Interviewer: The target is an oxidoreductase FAD/NAD(P)-binding domain-containing protein from Dyadobacter: MDHTQHHIFVTDETGIAESYQNAKNRLVQHPDDHVSLLFFAENNDALFSREMTILHNHFPERFLVYDELLSTLHPGVLPQETLESVINENTRDEMSFFITGETGFRDLIRRSLVFLGIDTQRIASRDNQSLTL

The starting nanobody, numbered sequentially like the target, is: QVQLVESGGGLVQAGGSLRLSCAASGSISSRGSWGWYRQAPGKERELVAAIFSNGRTVYADSVKGRFTISRDNAKNTVYLQMNSLKPEDTAVYYCNFVNRRRSGGFIRGEYYWGKGTPVTVSS

This is the structural model for those sequences.
Amino acid sequence: MDHTQHHIFVTDETGIAESYQNAKNRLVQHPDDHVSLLFFAENNDALFSREMTILHNHFPERFLVYDELLSTLHPGVLPQETLESVINENTRDEMSFFITGETGFRDLIRRSLVFLGIDTQRIASRDNQSLTL
Amino acid sequence: QVQLVESGGGLVQAGGSLRLSCAASGSISSRGSWGWYRQAPGKERELVAAIFSNGRTVYADSVKGRFTISRDNAKNTVYLQMNSLKPEDTAVYYCNFVNRRRSGGFIRGEYYWGKGTPVTVSS
């Protein structure tokens, strides 16, 4: 018997298409699981905002988007508040984090999750090998 | 509109203490998160301490055991108690407040920053 999962996708602009597709797949394939998408962008992307709204409307109880503009963060500032917020709102038995984007961005997010106490076995990068469905 | 005002900075001898305050003007959510950041000349701004909406705290390794973050919700104020100060703590200290708003399927941060208060620790 599988534990219920919260799948948390964290991405910048370069990884958004991959993360969106993976998030959508998880929502379809795992009807008891929750999905969060944390999108850190330099600019608001109206196309993906529309797609995320449509996806939320199909799964209103199981899909949420955390939408952050990188211009509001100073260089070198870790995104601990955003990550802590999704962790604090978690209601599933387990959390798994999937990071896509540029190498610097992925390193920053991974370091932030470790800083917040997330087990590295619960963190997958763009290779996706340890937590692939 | 929310404005954050830091106070309590200044010049202090190594080994001394300072208490920084940051007060929000205007209406803020009691469920927001506060942070203290610092920026030394020629360096990037770095997180010093944060206190999240659920009361959890985090600290940079360089200040653990010496600095304490706390908040007073009735006064919309965050504090940073800085003990056993070292010359390497010299920086401009900035407070930060983050309010989270949910609109439909989106959760967005509203970020507010103070203008900074300088701290100088002399040998």
């Amino acid at each position: 018997m599988d534990h219920t999962q919260h799948h948390i996708f964290v991405t910048d602009e370069t990884g958004i298409a991959e993360s969106y597709q993976n998030a959508k797949n998880r929502l379809v394939q795992h009807p008891d699981d929750h999905v969060s998408l944390l999108f850190f962008a330099e600019n608001n992307d109206a196309l993906f905002s529309r797609e995320m709204t449509i996806l939320h409307n199909h799964f209103p109880e199981r899909f949420l988007v955390y939408d952050e503009l990188l211009s509001t963060l100073h260089p070198g500032v870790l995104p601990q508040e955003t990550l802590e917020s999704v962790i604090n709102e978690n209601t599933r038995d387990e959390m798994s984090f999937f990071i896509t984007g540029e190498t610097g961005f992925r390193d920053l997010i991974r370091r932030s999750l470790v800083f917040l106490g997330i087990d590295t076995q619960r963190i997958a990068s763009r290779d996706n090998q340890s937590l692939t469905l | 509109q929310v404005q954050l005002v830091e106070s309590g900075g200044g010049l202090v001898q190594a080994g001394g203490s300072l208490r920084l305050s940051c007060a929000a003007s205007g209406s803020i959510s009691s469920r927001g998160s506060w942070g203290w950041y610092r920026q030394a000349p020629g360096k990037e701004r770095e997180l010093v301490a944060a206190i999240f909406s659920n009361g959890r705290t985090v600290y940079a390794d360089s200040v653990k055991g010496r600095f304490t973050i706390s908040r007073d919700n009735a006064k919309n104020t965050v504090y940073l108690q800085m003990n056993s100060l070292k010359p390497e703590d010299t920086a401009v200290y900035y407070c930060n407040f983050v309010n989270r708003r949910r609109s439909g399927g989106f959760i967005r941060g509203e970020y507010y920053w103070g203008k900074g208060t300088p701290v100088t620790v002399s040998s």

Designer: All structures and binding effects here are predictions rather than measurements, and may be mistaken.

Interviewer: Would the Arg100Asn+Gly104Leu variant, in the binder's CDR3, be a stronger or a weaker candidate for binding?

Designer: Far weaker, the prediction suggests. Arg100 forms salt bridges with the target's Glu68 and Glu81 and a hydrogen bond to its Thr82, while Gly104 only grazes target His56. The variant cannot be placed reliably. Losing a positive charge between two acids is a plausible cause, but the leucine may contribute too.

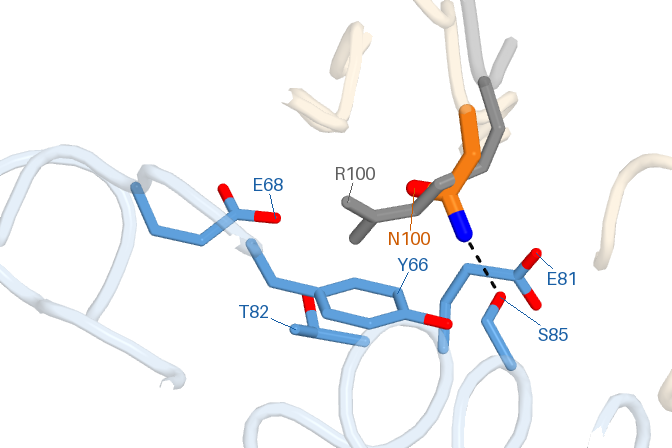
Arg100Asn, with the old side chain gray, the new one orange, and target Tyr66, Glu68, Glu81, Thr82 and Ser85 blue. Each close-up shows one of several predicted models, with close polar atoms joined by dashes; a bond that most other predictions lack is treated as absent in the text.

Interviewer: Is the interaction likely to be reinforced by Gly105Gln, also in CDR3?

Designer: No, it is predicted to be undermined. Gly105 pairs backbone to backbone with Val65 on a target strand. Glutamine gives up that hydrogen bond for contacts with the target's helical Thr53 and His56, and binder Arg102 and Phe106 lose some packing. Glycine's flexibility probably lets the loop meet the strand.

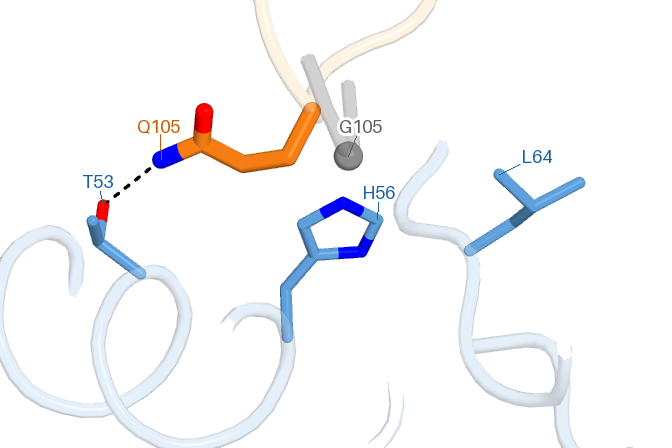
Gly105Gln with target Thr53, His56 and Leu64.

Interviewer: I'm curious whether Asn54Tyr+Arg100Asn+Tyr111Trp leaves the target bound more firmly than the incumbent does.

Designer: No, far less firmly in the prediction, with no dependable binding arrangement. In the incumbent, CDR2's Asn54 hydrogen-bonds to target Asn88, and CDR3's Tyr111 to target Glu68. Both variants lacking Arg100 fare badly, which points to its salt bridges, though neither isolates it.

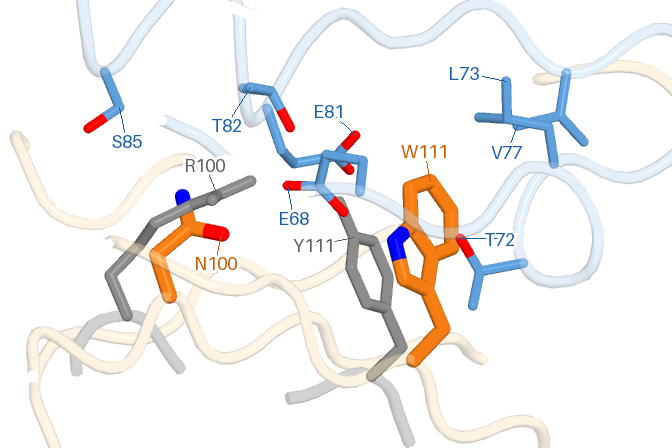
Tyr111Trp and Arg100Asn with target residues including Glu68, Leu73, Glu81 and Thr82.

Interviewer: What does Ile107Trp, in CDR3, do to affinity?

Designer: It lowers the predicted affinity. Either residue pairs with the backbone of target Val65 and Asp67 and rests against Tyr66 between them. However, binder Phe106 loses contact with target Ser49, so the bulky indole may disturb its neighbour.

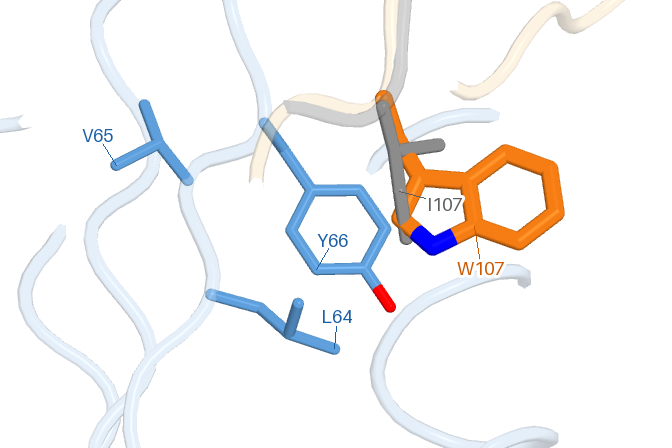
Ile107Trp with target Leu64, Val65 and Tyr66.

Interviewer: Does the Arg56Asn+Ile107Val variant show enhanced affinity over the incumbent?

Designer: No, computed affinity is comparable, so the starting design stays. In CDR2, Arg56's salt bridge to target Glu84 disappears, and asparagine merely brushes target Asn88. Valine, branched like isoleucine, keeps the strand contacts and adds target Leu64. The changes could each be neutral or could offset one another.

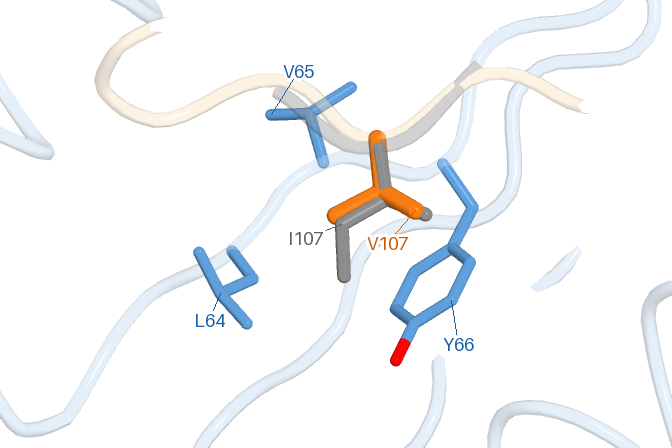
Ile107Val with target Leu64, Val65 and Tyr66.

Interviewer: Would Gly104Phe make a stronger or a weaker candidate?

Designer: Weaker, it seems from the prediction. Glycine hardly meets target His56, and the ring only skims that residue and the adjacent Asn57, although binder Ile107 gains contact with target Leu64. The contacts don't explain the decline; perhaps the loop needs glycine's freedom.

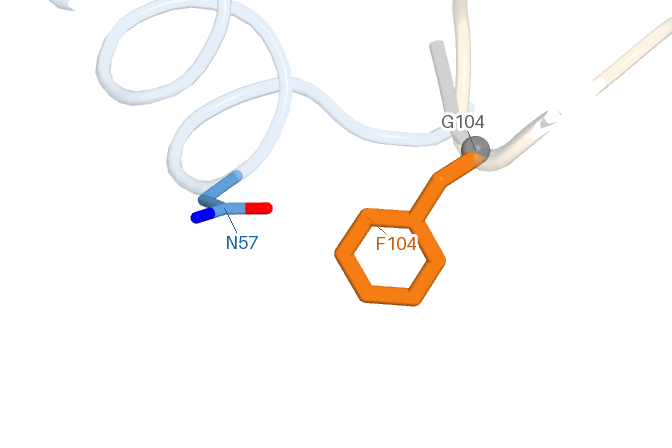
Gly104Phe with target Asn57.

Interviewer: Is the interaction likely to be reinforced by Asn54Ser+Arg56Asn?

Designer: Yes, reinforcement is predicted, and this becomes the incumbent. Ser54 hydrogen-bonds to Glu84 on a target helix and lies against target Asn88, Asn54's former partner. Asn56 scarcely reaches Glu84. The short hydroxyl may compensate for the lost salt bridge, but the gain belongs to the pair.

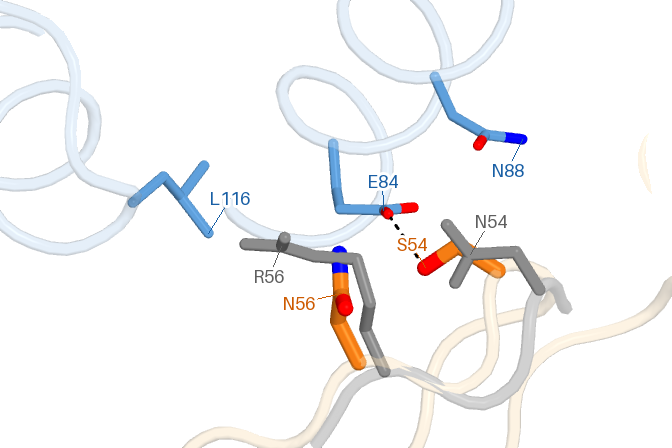
Asn54Ser+Arg56Asn with target Glu84, Asn88 and Leu116.

Interviewer: I wonder whether Asn56Asp+Ile107Val+Tyr111Glu holds the target more firmly than this incumbent.

Designer: No, far less firmly, as modelled. Asp56 puts a negative charge beside target Glu84. Glu111 touches target Thr72 in place of tyrosine's partners, Glu68 and Leu73, and the binder shifts, shedding other contacts. Val107 keeps the strand pairing, so I suspect the added acids, which this acidic surface should repel.

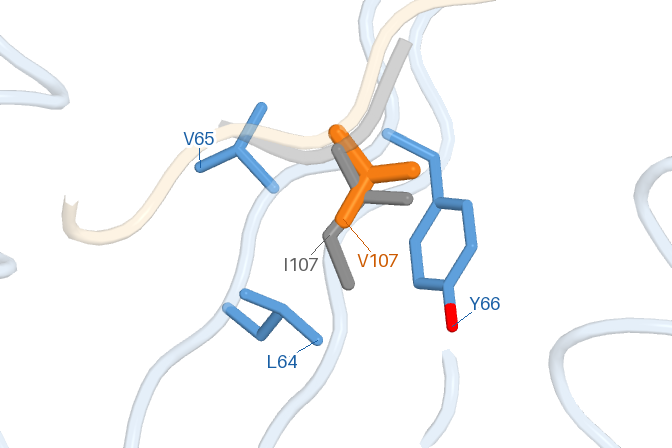
Ile107Val beside target Leu64, Val65 and Tyr66.

Interviewer: What does Asn56Leu+Phe106Leu do to affinity?

Designer: It lowers the expected affinity. CDR3's Phe106 nestles among the target's Ser49, Met52, Thr53 and Val65, whereas leucine reaches only Val65. Position 56 stays marginal, and new hydrogen bonds from binder Arg108 and Gly109 do not make up the difference. The smaller side chain probably underfills the ring's site.

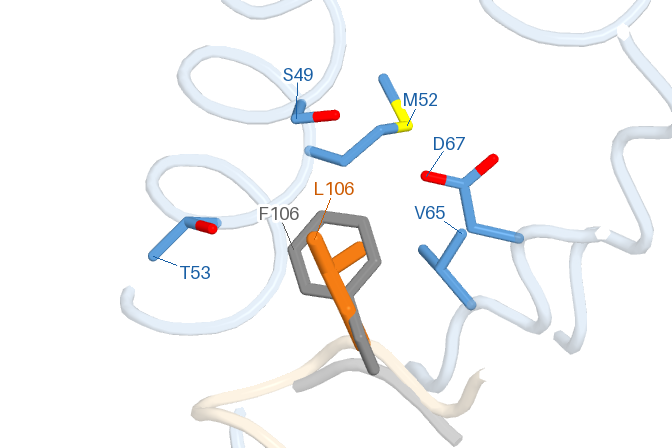
Phe106Leu with target Ser49, Met52, Thr53, Val65 and Asp67.

Interviewer: Does Phe52Met+Phe106Leu+Ile107Phe show enhanced affinity over the incumbent?

Designer: No, predicted affinity is greatly diminished, and no trustworthy complex emerges. CDR2's Phe52 normally lies against target Gln80, Glu81, Glu84 and Leu116, while binder Phe106 and Ile107 grip the strand region. Reshaping both patches may be too disruptive, but I can't apportion the loss.

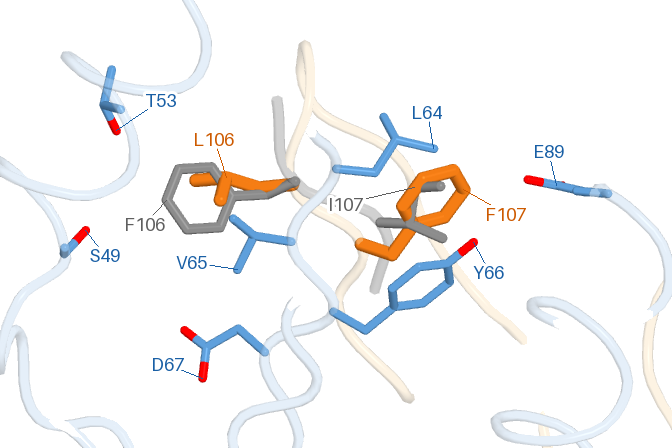
Ile107Phe and Phe106Leu with target residues including Ser49, Thr53, Val65 and Tyr66.

Interviewer: Would the Tyr111Pro variant be a stronger or a weaker candidate?

Designer: Weaker, by prediction. Tyrosine's hydrogen bond to target Glu68 and packing against Leu73 give way to contact with target Thr72. The binder moves, gaining some contacts but losing others, including those of framework Tyr37 and Arg45 with target Val77 and His74. Proline's short, rigid ring, lacking a hydrogen-bond donor, probably suits this spot poorly.

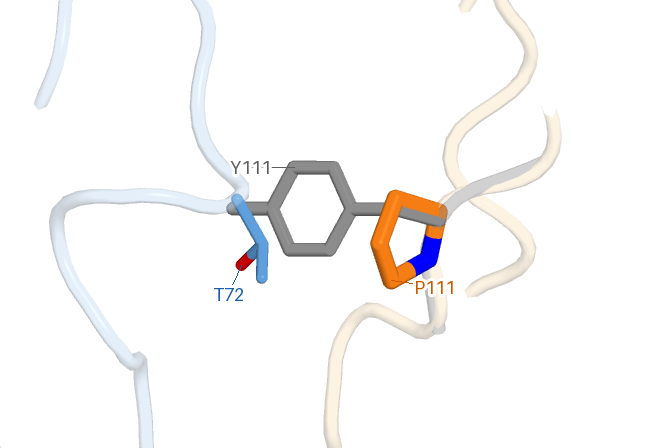
Tyr111Pro with target Thr72, the old binder laid onto the new pose.

Interviewer: I'm curious whether Gly32Asn, in CDR1, leaves the target bound more firmly.

Designer: Yes, more firmly in the prediction, so it joins Ser54 and Asn56 in the incumbent. Neither residue has a lasting target contact, and binder Arg100 even loses its packing against target Thr82. The contacts don't account for the gain, though asparagine might steady the loop.

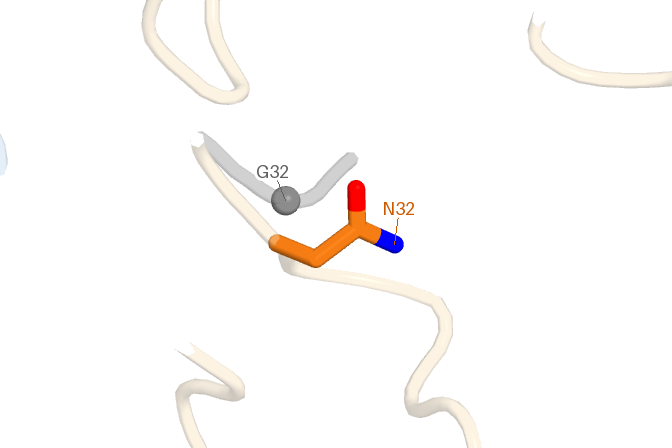
Gly32Asn, with no target residue near enough to draw.

Interviewer: What does Phe52Tyr+Gly109Ala+Tyr111Gln do to affinity?

Designer: It raises the computed affinity, and all three changes are carried forward. Tyr52 keeps an aromatic ring against target Gln80 and Glu81 and adds a hydrogen bond to the backbone of target Pro79. Where CDR3's Gly109 only grazes target Glu68, alanine packs against it, and its backbone bonds to target Asn44 and Asp67. Gln111 trades the target's Leu73 and Thr82 for packing against Leu69 and a hydrogen bond to Ser71. The binder also resettles, so no single change gets the credit.

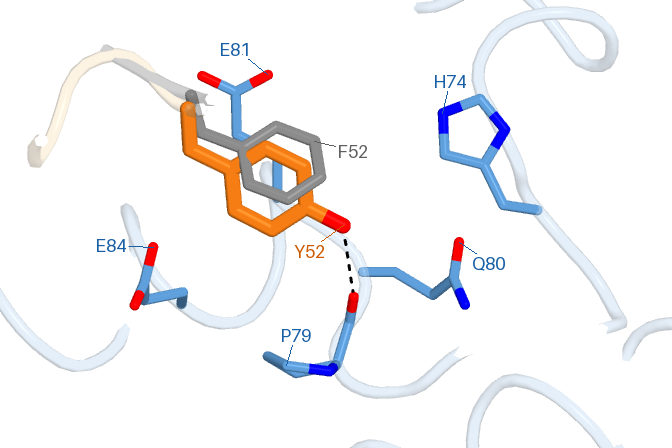
Phe52Tyr with target His74, Pro79, Gln80, Glu81 and Glu84, the old binder laid onto the new pose.

Interviewer: Does the Ala109Ser variant show enhanced affinity over that incumbent?

Designer: No, modelled affinity is sharply diminished. Serine keeps the backbone pairing with target Asp67, but loses the bond to target Asn44 and replaces packing against target Glu68 with a hydrogen bond. That bond may not repay the cost of taking a hydroxyl out of water.

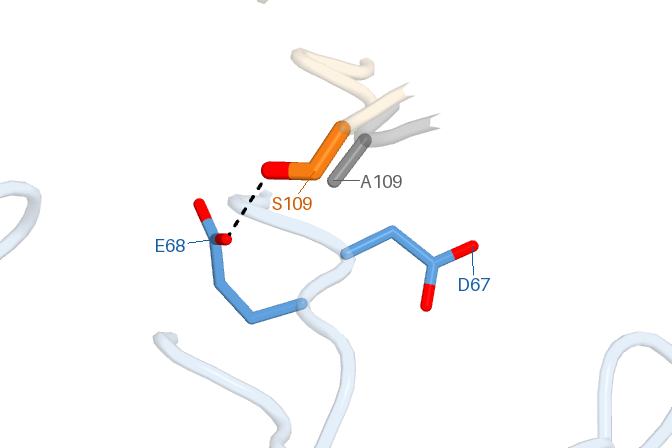
Ala109Ser with target Asp67 and Glu68.

Interviewer: Would Ser33Thr+Gln111Thr be a stronger or a weaker candidate?

Designer: Far weaker, the prediction indicates. In CDR1, Thr33 preserves serine's hydrogen bond to target Glu81. Thr111, though, loses the bond to target Ser71 and hardly reaches Leu69. Binder Tyr52 and Ser54 also lose their bonds to target Pro79 and Glu84. Threonine may be too short at 111, although the extra methyl at 33 could also unsettle CDR2.

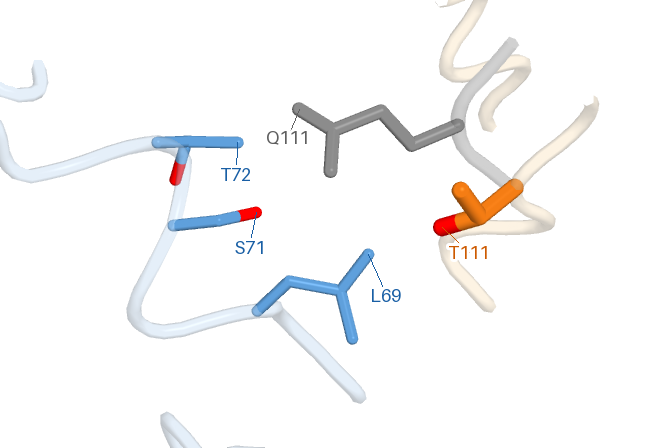
Gln111Thr with target Leu69, Ser71 and Thr72.

Interviewer: Which design comes out best overall?

Designer: The one carrying Gly32Asn+Phe52Tyr+Asn54Ser+Arg56Asn+Gly109Ala+Tyr111Gln, predicted to bind far better than the start, with a confidently modelled interface: QVQLVESGGGLVQAGGSLRLSCAASGSISSRNSWGWYRQAPGKERELVAAIYSSGNTVYADSVKGRFTISRDNAKNTVYLQMNSLKPEDTAVYYCNFVNRRRSGGFIRAEQYWGKGTPVTVSS

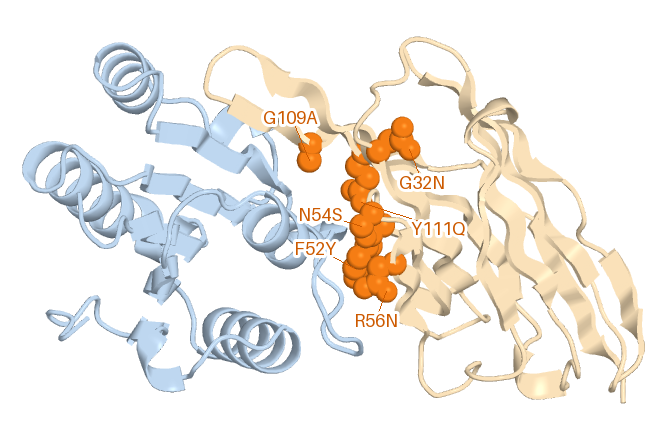
The final complex, with the target pale blue, the binder pale orange, and side chains that differ from the start as orange spheres.

Interviewer: What does this target want from a binder?

Designer: The predictions favor a CDR3 whose backbone pairs with the target strand at Val65 and Asp67. That goes with glycines at binder positions 104 and 105, phenylalanine at 106, a branched aliphatic residue at 107 and alanine at 109. Arg100 meets the target's Glu68 and Glu81, Arg108 meets its Asp67, and a long, neutral hydrogen-bonding residue at 111 reaches its Ser71. Around target Pro79 to Glu84, they favor tyrosine at binder position 52 and small polar residues at 33, 54 and 56, with Asn32 perhaps helping indirectly.

They disfavor added bulk at 104, 105 or 107, serine at 109 and proline at 111. On the less direct evidence of combined changes, they also argue against removing Arg100, shrinking Phe106 or adding acids opposite this acidic surface.